# Nanobody substitutions against an Hpt domain-containing protein

The target was an Hpt domain-containing protein from Oceanospirillaceae.

Target sequence: MSTALASLKADFAATIGSVLNLDTMERLLEDTSIDFLPSLIEVFEAESAQRVENIQKNLAEKDYAALSVEAHSLKGTSATFGAEALRSLSEKIEKSAKTGDYDLVDSLVPEVPAKLEAVLDALQQFSAKLNA

Starting nanobody, numbered sequentially along the chain: EVQLVESGGRLVRTGGSLRLSCAASGFSVSSYDMGWFRQAPGKEREVVAAIIANFGTTTHASFVKGRFTISRDNAKNTVYLQMNSLKPEDTAVYYCAAIDDFRVGLESGVYYWGQGTQVTVSS

The predicted pose of the binder on its target:
């Protein structure tokens, strides 16, 4: 594991490394078999699609308490993969919803789909290289 | 006090079916990723299936795909493994596990283990 990942970290620093913290990904792989990584990414994609749908619904219904809960969960899963941009966005959404800064929430939530797609793309590239 | 208690393991014939249960106490099964691992004699413990805490999305090891199904009942705080079309090579001790967020697949991602339940598949 460590030798293959060390080689890939050098190769990926400017590309995938701009979206995913590769040291964090190394720690994830210490607890997740390489053979299971494609299945894990598939699960993350399905879970994230549901979470985006929930966040959009909560925003439309102005249910900011529920929205804050969803943002908290997205922050946690983003941290697991080292997806700092999405983690930071999720944290801002969570905090703004809790403190009643709803105009800020309304402006930040639309950024979530694009940032999530970037994370999914990076994970798929990472998995393809490790399993090649 | 955290406990995971597996039950339902027994002797079954090839082609048979069996459902394992894992009753959790001290935490909610919806708070962790949950999984089943197995260890056959002389082999390393390997992941069989997992269910993700958030929305209950499931994943299964390729060697059991289509035959085994993990599920969760939050009201009973219990995780299940439905095992169909059992083969002699499925003979193992089966362990329930509470797993760190998305760290499924290896023992190092497990926070809590059950004590195991024996499944024996006869020819």
């Amino acid at each position: 594991m460590s030798t293959a990942l060390a080689s890939l970290k050098a190769d990926f620093a400017a590309t995938i490394g701009s979206v995913l913290n590769l040291d964090t990904m190394e720690r994830l792989l210490e607890d997740t078999s390489i053979d299971f990584l494609p299945s894990l990414i598939e699960v993350f994609e399905a879970e994230s699609a549901q979470r985006v749908e929930n966040i959009q619904k909560n925003l439309a219904e102005k249910d900011y308490a529920a929205l804050s809960v969803e943002a908290h969960s997205l922050k946690g899963t983003s941290a697991t993969f080292g997806a700092e941009a999405l983690r930071s966005l999720s944290e801002k959404i969570e905090k703004s919803a809790k403190t009643g800064d709803y105009d800020l929430v309304d402006s930040l939530v639309p950024e979530v789909p694009a940032k999530l797609e970037a994370v999914l793309d990076a994970l798929q590239q990472f998995s393809a290289k490790l399993n090649a | 006090e955290v406990q995971l208690v597996e039950s339902g393991g027994r002797l079954v014939r090839t082609g048979g079916s069996l459902r394992l249960s894992c009753a959790a106490s001290g935490f909610s099964v919806s708070s962790y990723d949950m999984g089943w691992f197995r260890q056959a004699p002389g082999k390393e413990r390997e992941v069989v299936a997992a269910i993700i805490a958030n929305f209950g999305t499931t994943t299964h090891a390729s060697f059991v795909k289509g035959r085994f199904t993990i599920s969760r009942d939050n009201a009973k705080n219990t995780v299940y493994l439905q095992m169909n079309s059992l083969k002699p090579e499925d003979t193992a001790v089966y362990y329930c596990a509470a797993i760190d967020d998305f760290r499924v697949g290896l023992e190092s991602g497990v926070y809590y283990w059950g004590q195991g339940t024996q499944v024996t598949v006869s020819s």

All structures and binding outcomes here came from prediction, not from measurement.

## The CDR2 and CDR3 contact patches

Variant 1 combined Ile52Met in the binder's CDR2 with Leu106His in CDR3, and predicted binding was greatly improved. Methionine lay against target Val43 and Glu47, as isoleucine had, while histidine kept leucine's contacts with target Asp31 and Thr32. These unchanged partners did not explain the gain. Both substitutions were carried forward in the running best.

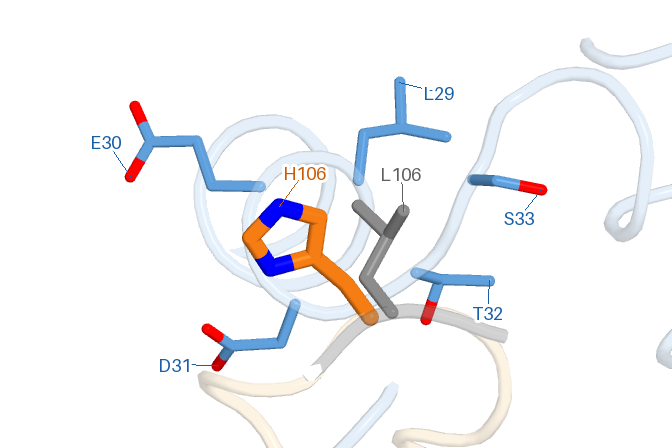
Leu106His, with the old side chain in gray, the new in orange and target residues Leu29 to Ser33 in blue. Here and below, any dashes link polar atoms that lie close in one sampled model; the discussion ignores those that don't recur across predictions.

Variant 2, Thr59Met with Ser108Ala, greatly reduced predicted binding. Methionine added target Ser39 and Leu40 to threonine's contacts with Phe36 and Val43. Alanine, lacking a hydroxyl, lost serine's hydrogen bonds to target Asp31 and the Glu30 backbone, and binder Asp101 lost its bond to target Thr80. The extra packing apparently did not offset the disruption.

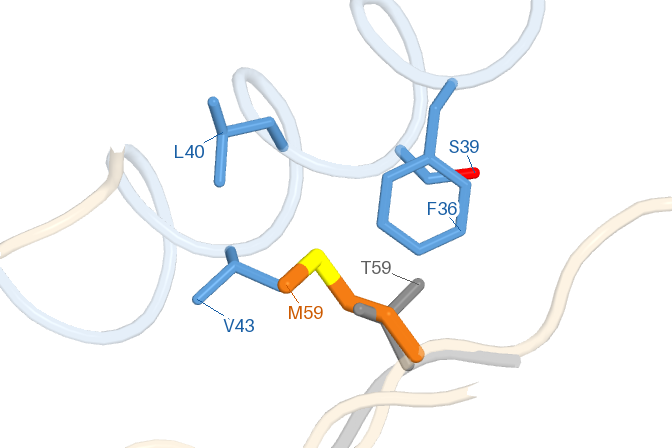
Thr59Met beside target Phe36, Ser39, Leu40 and Val43.

With Phe55Ile and Arg103His in variant 3, predicted binding was sharply reduced. Binder Phe55 had rested against target Glu47, Gln50 and Arg51, and Arg103 had formed a salt bridge with target Asp31. The variant could not be placed reliably, but histidine, shorter and mostly neutral, would probably replace that bridge poorly.

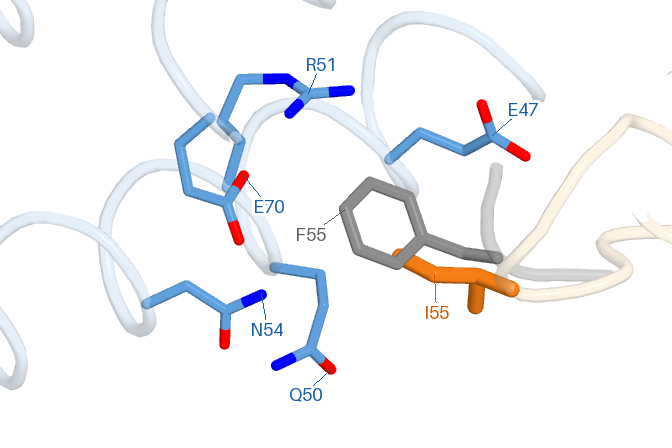
Phe55Ile overlaid on the earlier pose, near target Glu47, Gln50 and Arg51.

Variant 4 paired Asn54Gln with Thr57Leu, and predicted binding was greatly reduced. Binder Asn54 had only grazed the target, whereas Thr57 had touched target Val43 and hydrogen-bonded to Glu47. No dependable arrangement emerged, although leucine's lack of a hydroxyl offered a plausible cause.

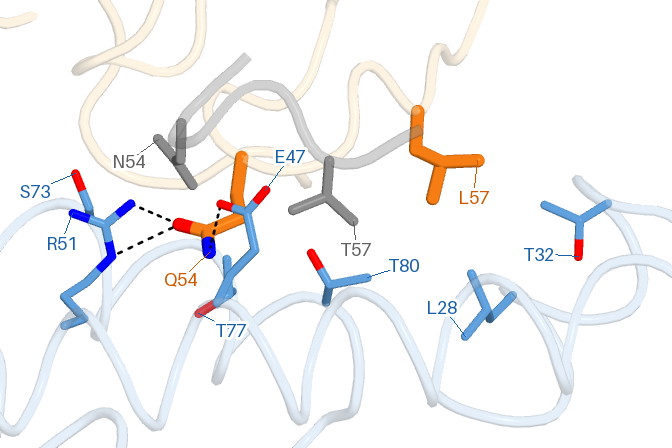
Asn54Gln and Thr57Leu, with target residues including Glu47, Arg51 and Thr77.

Thr57Lys, Phe102Arg and Val104Tyr, together in variant 5, strongly reduced predicted binding. Binder Phe102 had nestled among target Val43, Phe44, Thr77 and Phe81, and binder Val104 against target Phe36 and Leu40. The new contacts were uncertain. Burying a charge in this largely nonpolar patch may have been costly, as may enlarging binder Val104 or Thr57.

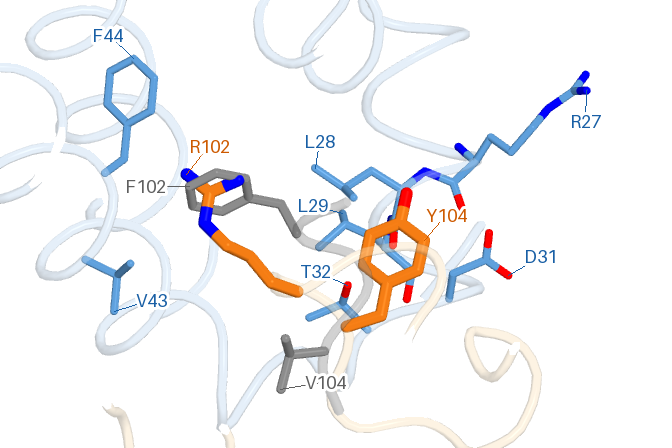
Phe102Arg and Val104Tyr overlaid on the earlier pose, with target Leu28, Thr32, Val43 and Phe44.

## Around target Asp31 and Phe36

Variant 6 carried Thr59Tyr and Asp101Leu, and predicted binding was reduced. Tyrosine kept target Phe36 but exchanged Val43 for Ser39. Leucine traded the hydrogen bond to target Thr80 for nonpolar contact with Phe36, Leu40 and Val43. Nearby, binder Arg103 lost its salt bridge and Val104 left target Phe36, suggesting that the new packing came at its neighbors' expense.

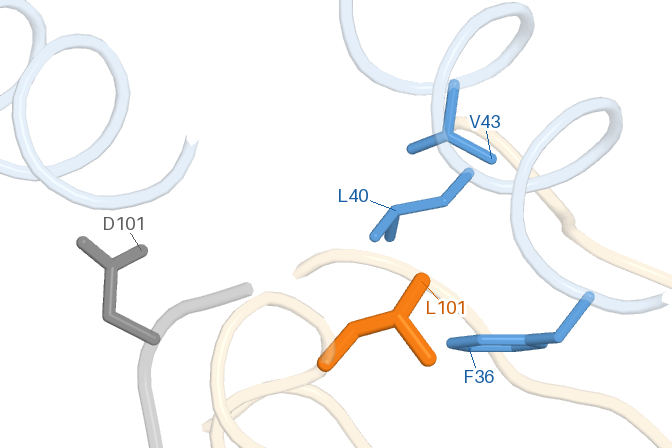
Asp101Leu near target Phe36, Leu40 and Val43, with the old binder overlaid on the new pose.

In variant 7, Val104Leu, His106Lys and Tyr111Asp greatly reduced predicted binding. Leucine retained target Phe36 and Leu40 but lost valine's backbone hydrogen bond to Thr32. Lysine reached target Ser33 as well as Asp31 and Thr32, while binder position 111 had no consistent partner before or after. Binder Phe55 and Thr57 even gained backbone bonds to target Glu47, so the contacts left the size of the drop unexplained.

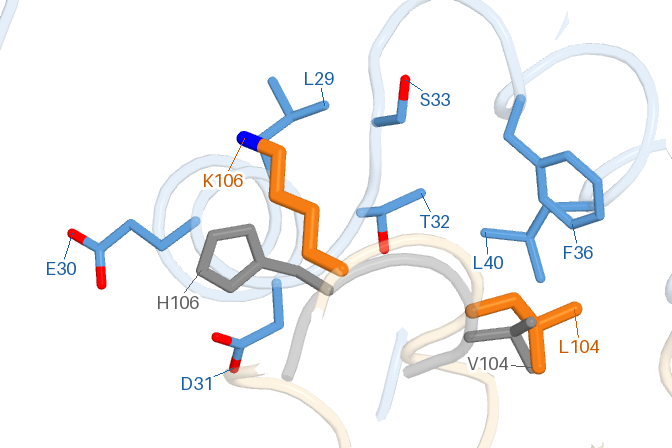
His106Lys and Val104Leu, with target Asp31, Thr32, Ser33, Phe36 and Leu40.

Variant 8 introduced Met52Lys, Thr59Gln and Arg103Ile, which left predicted binding much reduced. Its position on the target was unresolved. Isoleucine could not preserve the salt bridge to target Asp31, and lysine and glutamine may have been too polar for target Val43, which both old residues had touched.

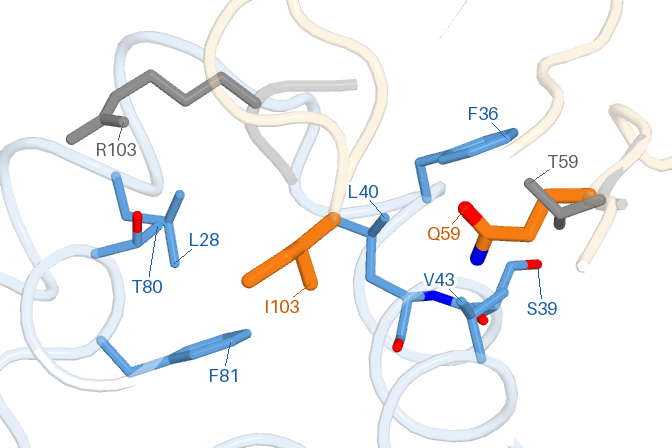
Arg103Ile and Thr59Gln overlaid on the earlier pose, with target Leu28, Phe36, Val43 and Phe81.

For variant 9, Asp101Ser with His106Tyr, predicted binding was reduced. Serine lost the bond to target Thr80 and merely brushed Leu40, while tyrosine kept target Asp31 but not Thr32. Binder Ser108 also lost its hydrogen bonds. A looser hold around target Asp31 and Thr32 may have contributed.

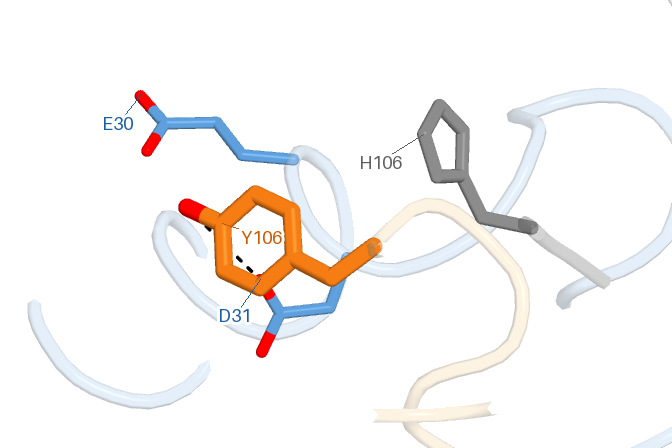
His106Tyr near target Glu30 and Asp31, with the old binder overlaid on the new pose.

## Around target Glu47 and Arg51

Variant 10 joined Asn54Phe to Ser108Asn, and predicted binding was greatly reduced. Binder Asn54 had skimmed target Glu47, Arg51, Ser73 and Thr77, a polar setting that may suit a phenyl ring poorly. Replacing binder Ser108 could also have disturbed the contact with target Asp31, but the modelled complex was too uncertain to tell.

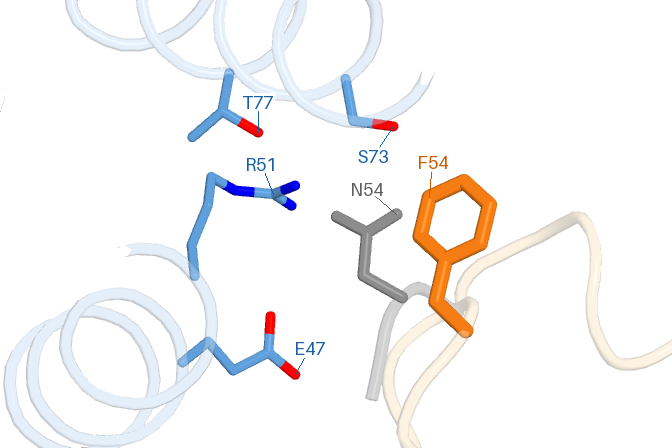
Asn54Phe overlaid on the earlier pose, near target Glu47, Arg51, Ser73 and Thr77.

Phe55His and Ser108Tyr in variant 11 sharply reduced predicted binding. With no trustworthy placement, the cause could only be inferred. Histidine offered less nonpolar surface to the stems of target Glu47, Gln50 and Arg51, and tyrosine may have been too bulky for serine's place beside target Asp31.

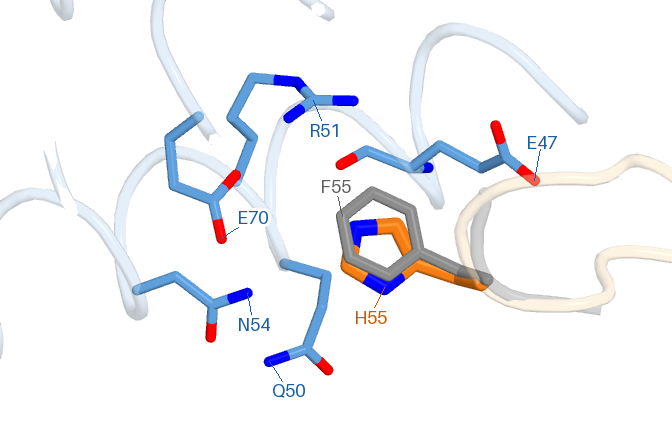
Phe55His overlaid on the earlier pose, near target Glu47, Gln50 and Arg51.

Variant 12 combined Met52Arg, Thr57Lys and Gly105Asn, and predicted binding was greatly reduced. The complex had no well-defined geometry. Although target Glu47 is acidic, two long cations may have fitted badly over neighboring Val43. Asparagine also added a side chain where glycine had lain close to target Asp31, Thr32 and Ser33.

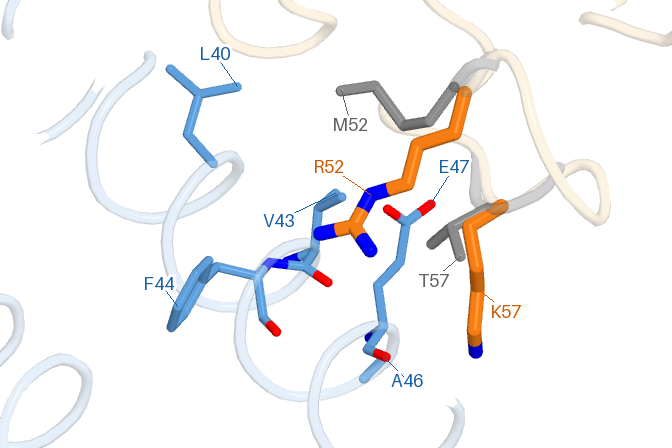
Met52Arg and Thr57Lys overlaid on the earlier pose, near target Val43, Phe44 and Glu47.

Variant 13 paired Asn54Asp with Asp101Ile, and predicted binding was improved. Aspartate turned a glancing contact into a salt bridge with target Arg51, despite the like charge of nearby Glu47. Isoleucine gave up the bond to target Thr80 and leaned on Phe36. Either could have supplied the gain. Binder Ser108 lost its hydrogen bonds, so these were evidently dispensable here. This variant became the running best.

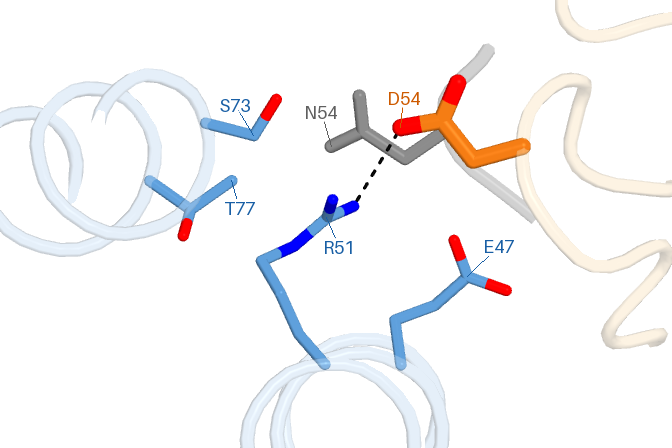
Asn54Asp among target Glu47, Arg51, Ser73 and Thr77.

## CDR3 at target Leu40 and Phe81

In variant 14, Gly56Asp, Ile101Pro and Phe102Tyr improved predicted binding. Tyrosine kept phenylalanine's contacts with target Leu40, Thr80 and Phe81 and added Leu28. Proline touched the target only lightly but may have stiffened the loop, while aspartate found no lasting partner. Hydrogen bonds also appeared from binder Thr59 to the target Ser39 backbone and from binder Ser62 to target Asp35. No substitution could be credited alone, and all three entered the running best.

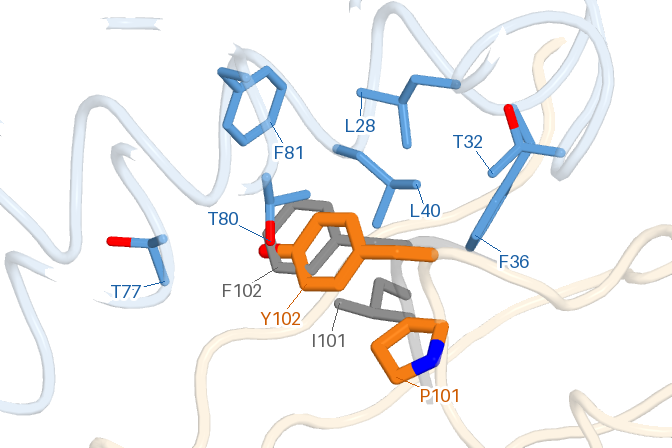
Phe102Tyr and Ile101Pro, with target Leu28, Phe36, Leu40, Thr80 and Phe81.

Variant 15, Met52Thr with Tyr102Phe, greatly reduced predicted binding. Threonine hydrogen-bonded to target Glu47 but lost Val43. The binder shifted, shedding hydrogen bonds to target Ser39 and leaving phenylalanine against target Gly76, away from tyrosine's partners. Since earlier running bests had tolerated Phe102, the loss of methionine seemed the likelier cause, though it was not tested alone.

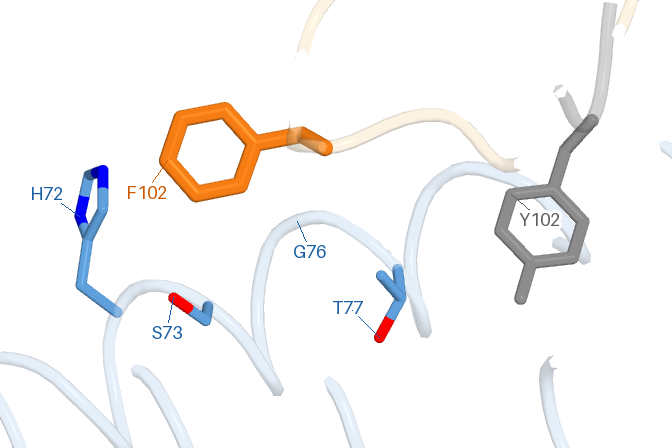
Tyr102Phe near target His72, Ser73, Gly76 and Thr77, with the old binder overlaid on the new pose.

## The whole interface

Variant 14 was the overall best, with predicted binding greatly improved over the start. It carried Ile52Met, Asn54Asp, Gly56Asp, Asp101Pro, Phe102Tyr and Leu106His.

Final sequence: EVQLVESGGRLVRTGGSLRLSCAASGFSVSSYDMGWFRQAPGKEREVVAAIMADFDTTTHASFVKGRFTISRDNAKNTVYLQMNSLKPEDTAVYYCAAIDPYRVGHESGVYYWGQGTQVTVSS

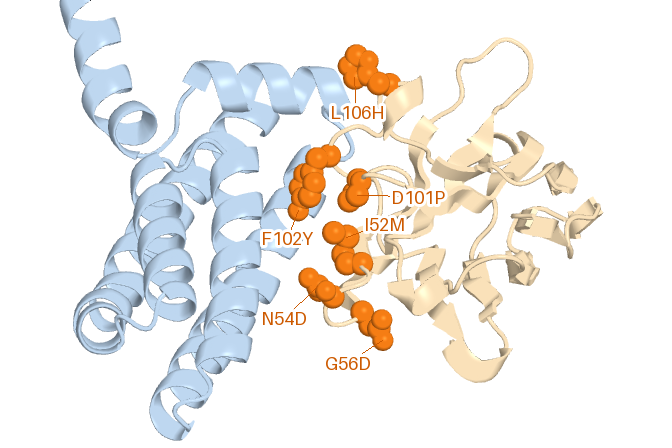
The final complex, with the target pale blue, the binder pale orange and side chains that differ from the start as orange spheres.

The predictions favor a binder that covers the target's nonpolar helical surface and pairs with the charges around it. In CDR3, that means an aromatic residue at 102 against target Leu40 and Phe81, a compact Val104 on target Phe36, and Arg103 and His106 beside target Asp31. In CDR2, it means a flexible, nonpolar Met52 and small, hydrogen-bonding threonines at 57 and 59 over target Val43, with aromatic Phe55 and acidic Asp54 meeting target Arg51. Framework residues Val47, Ser62 and Lys65 complete the interface at target Phe36, Asp35 and Glu42, respectively.

Because substitutions always came in groups, each preference remains an inference. With that caution, the predictions disfavor positive charge at binder positions 52, 57 and 102, larger side chains at 59, 104 and 108, and replacement of Phe55 or Arg103.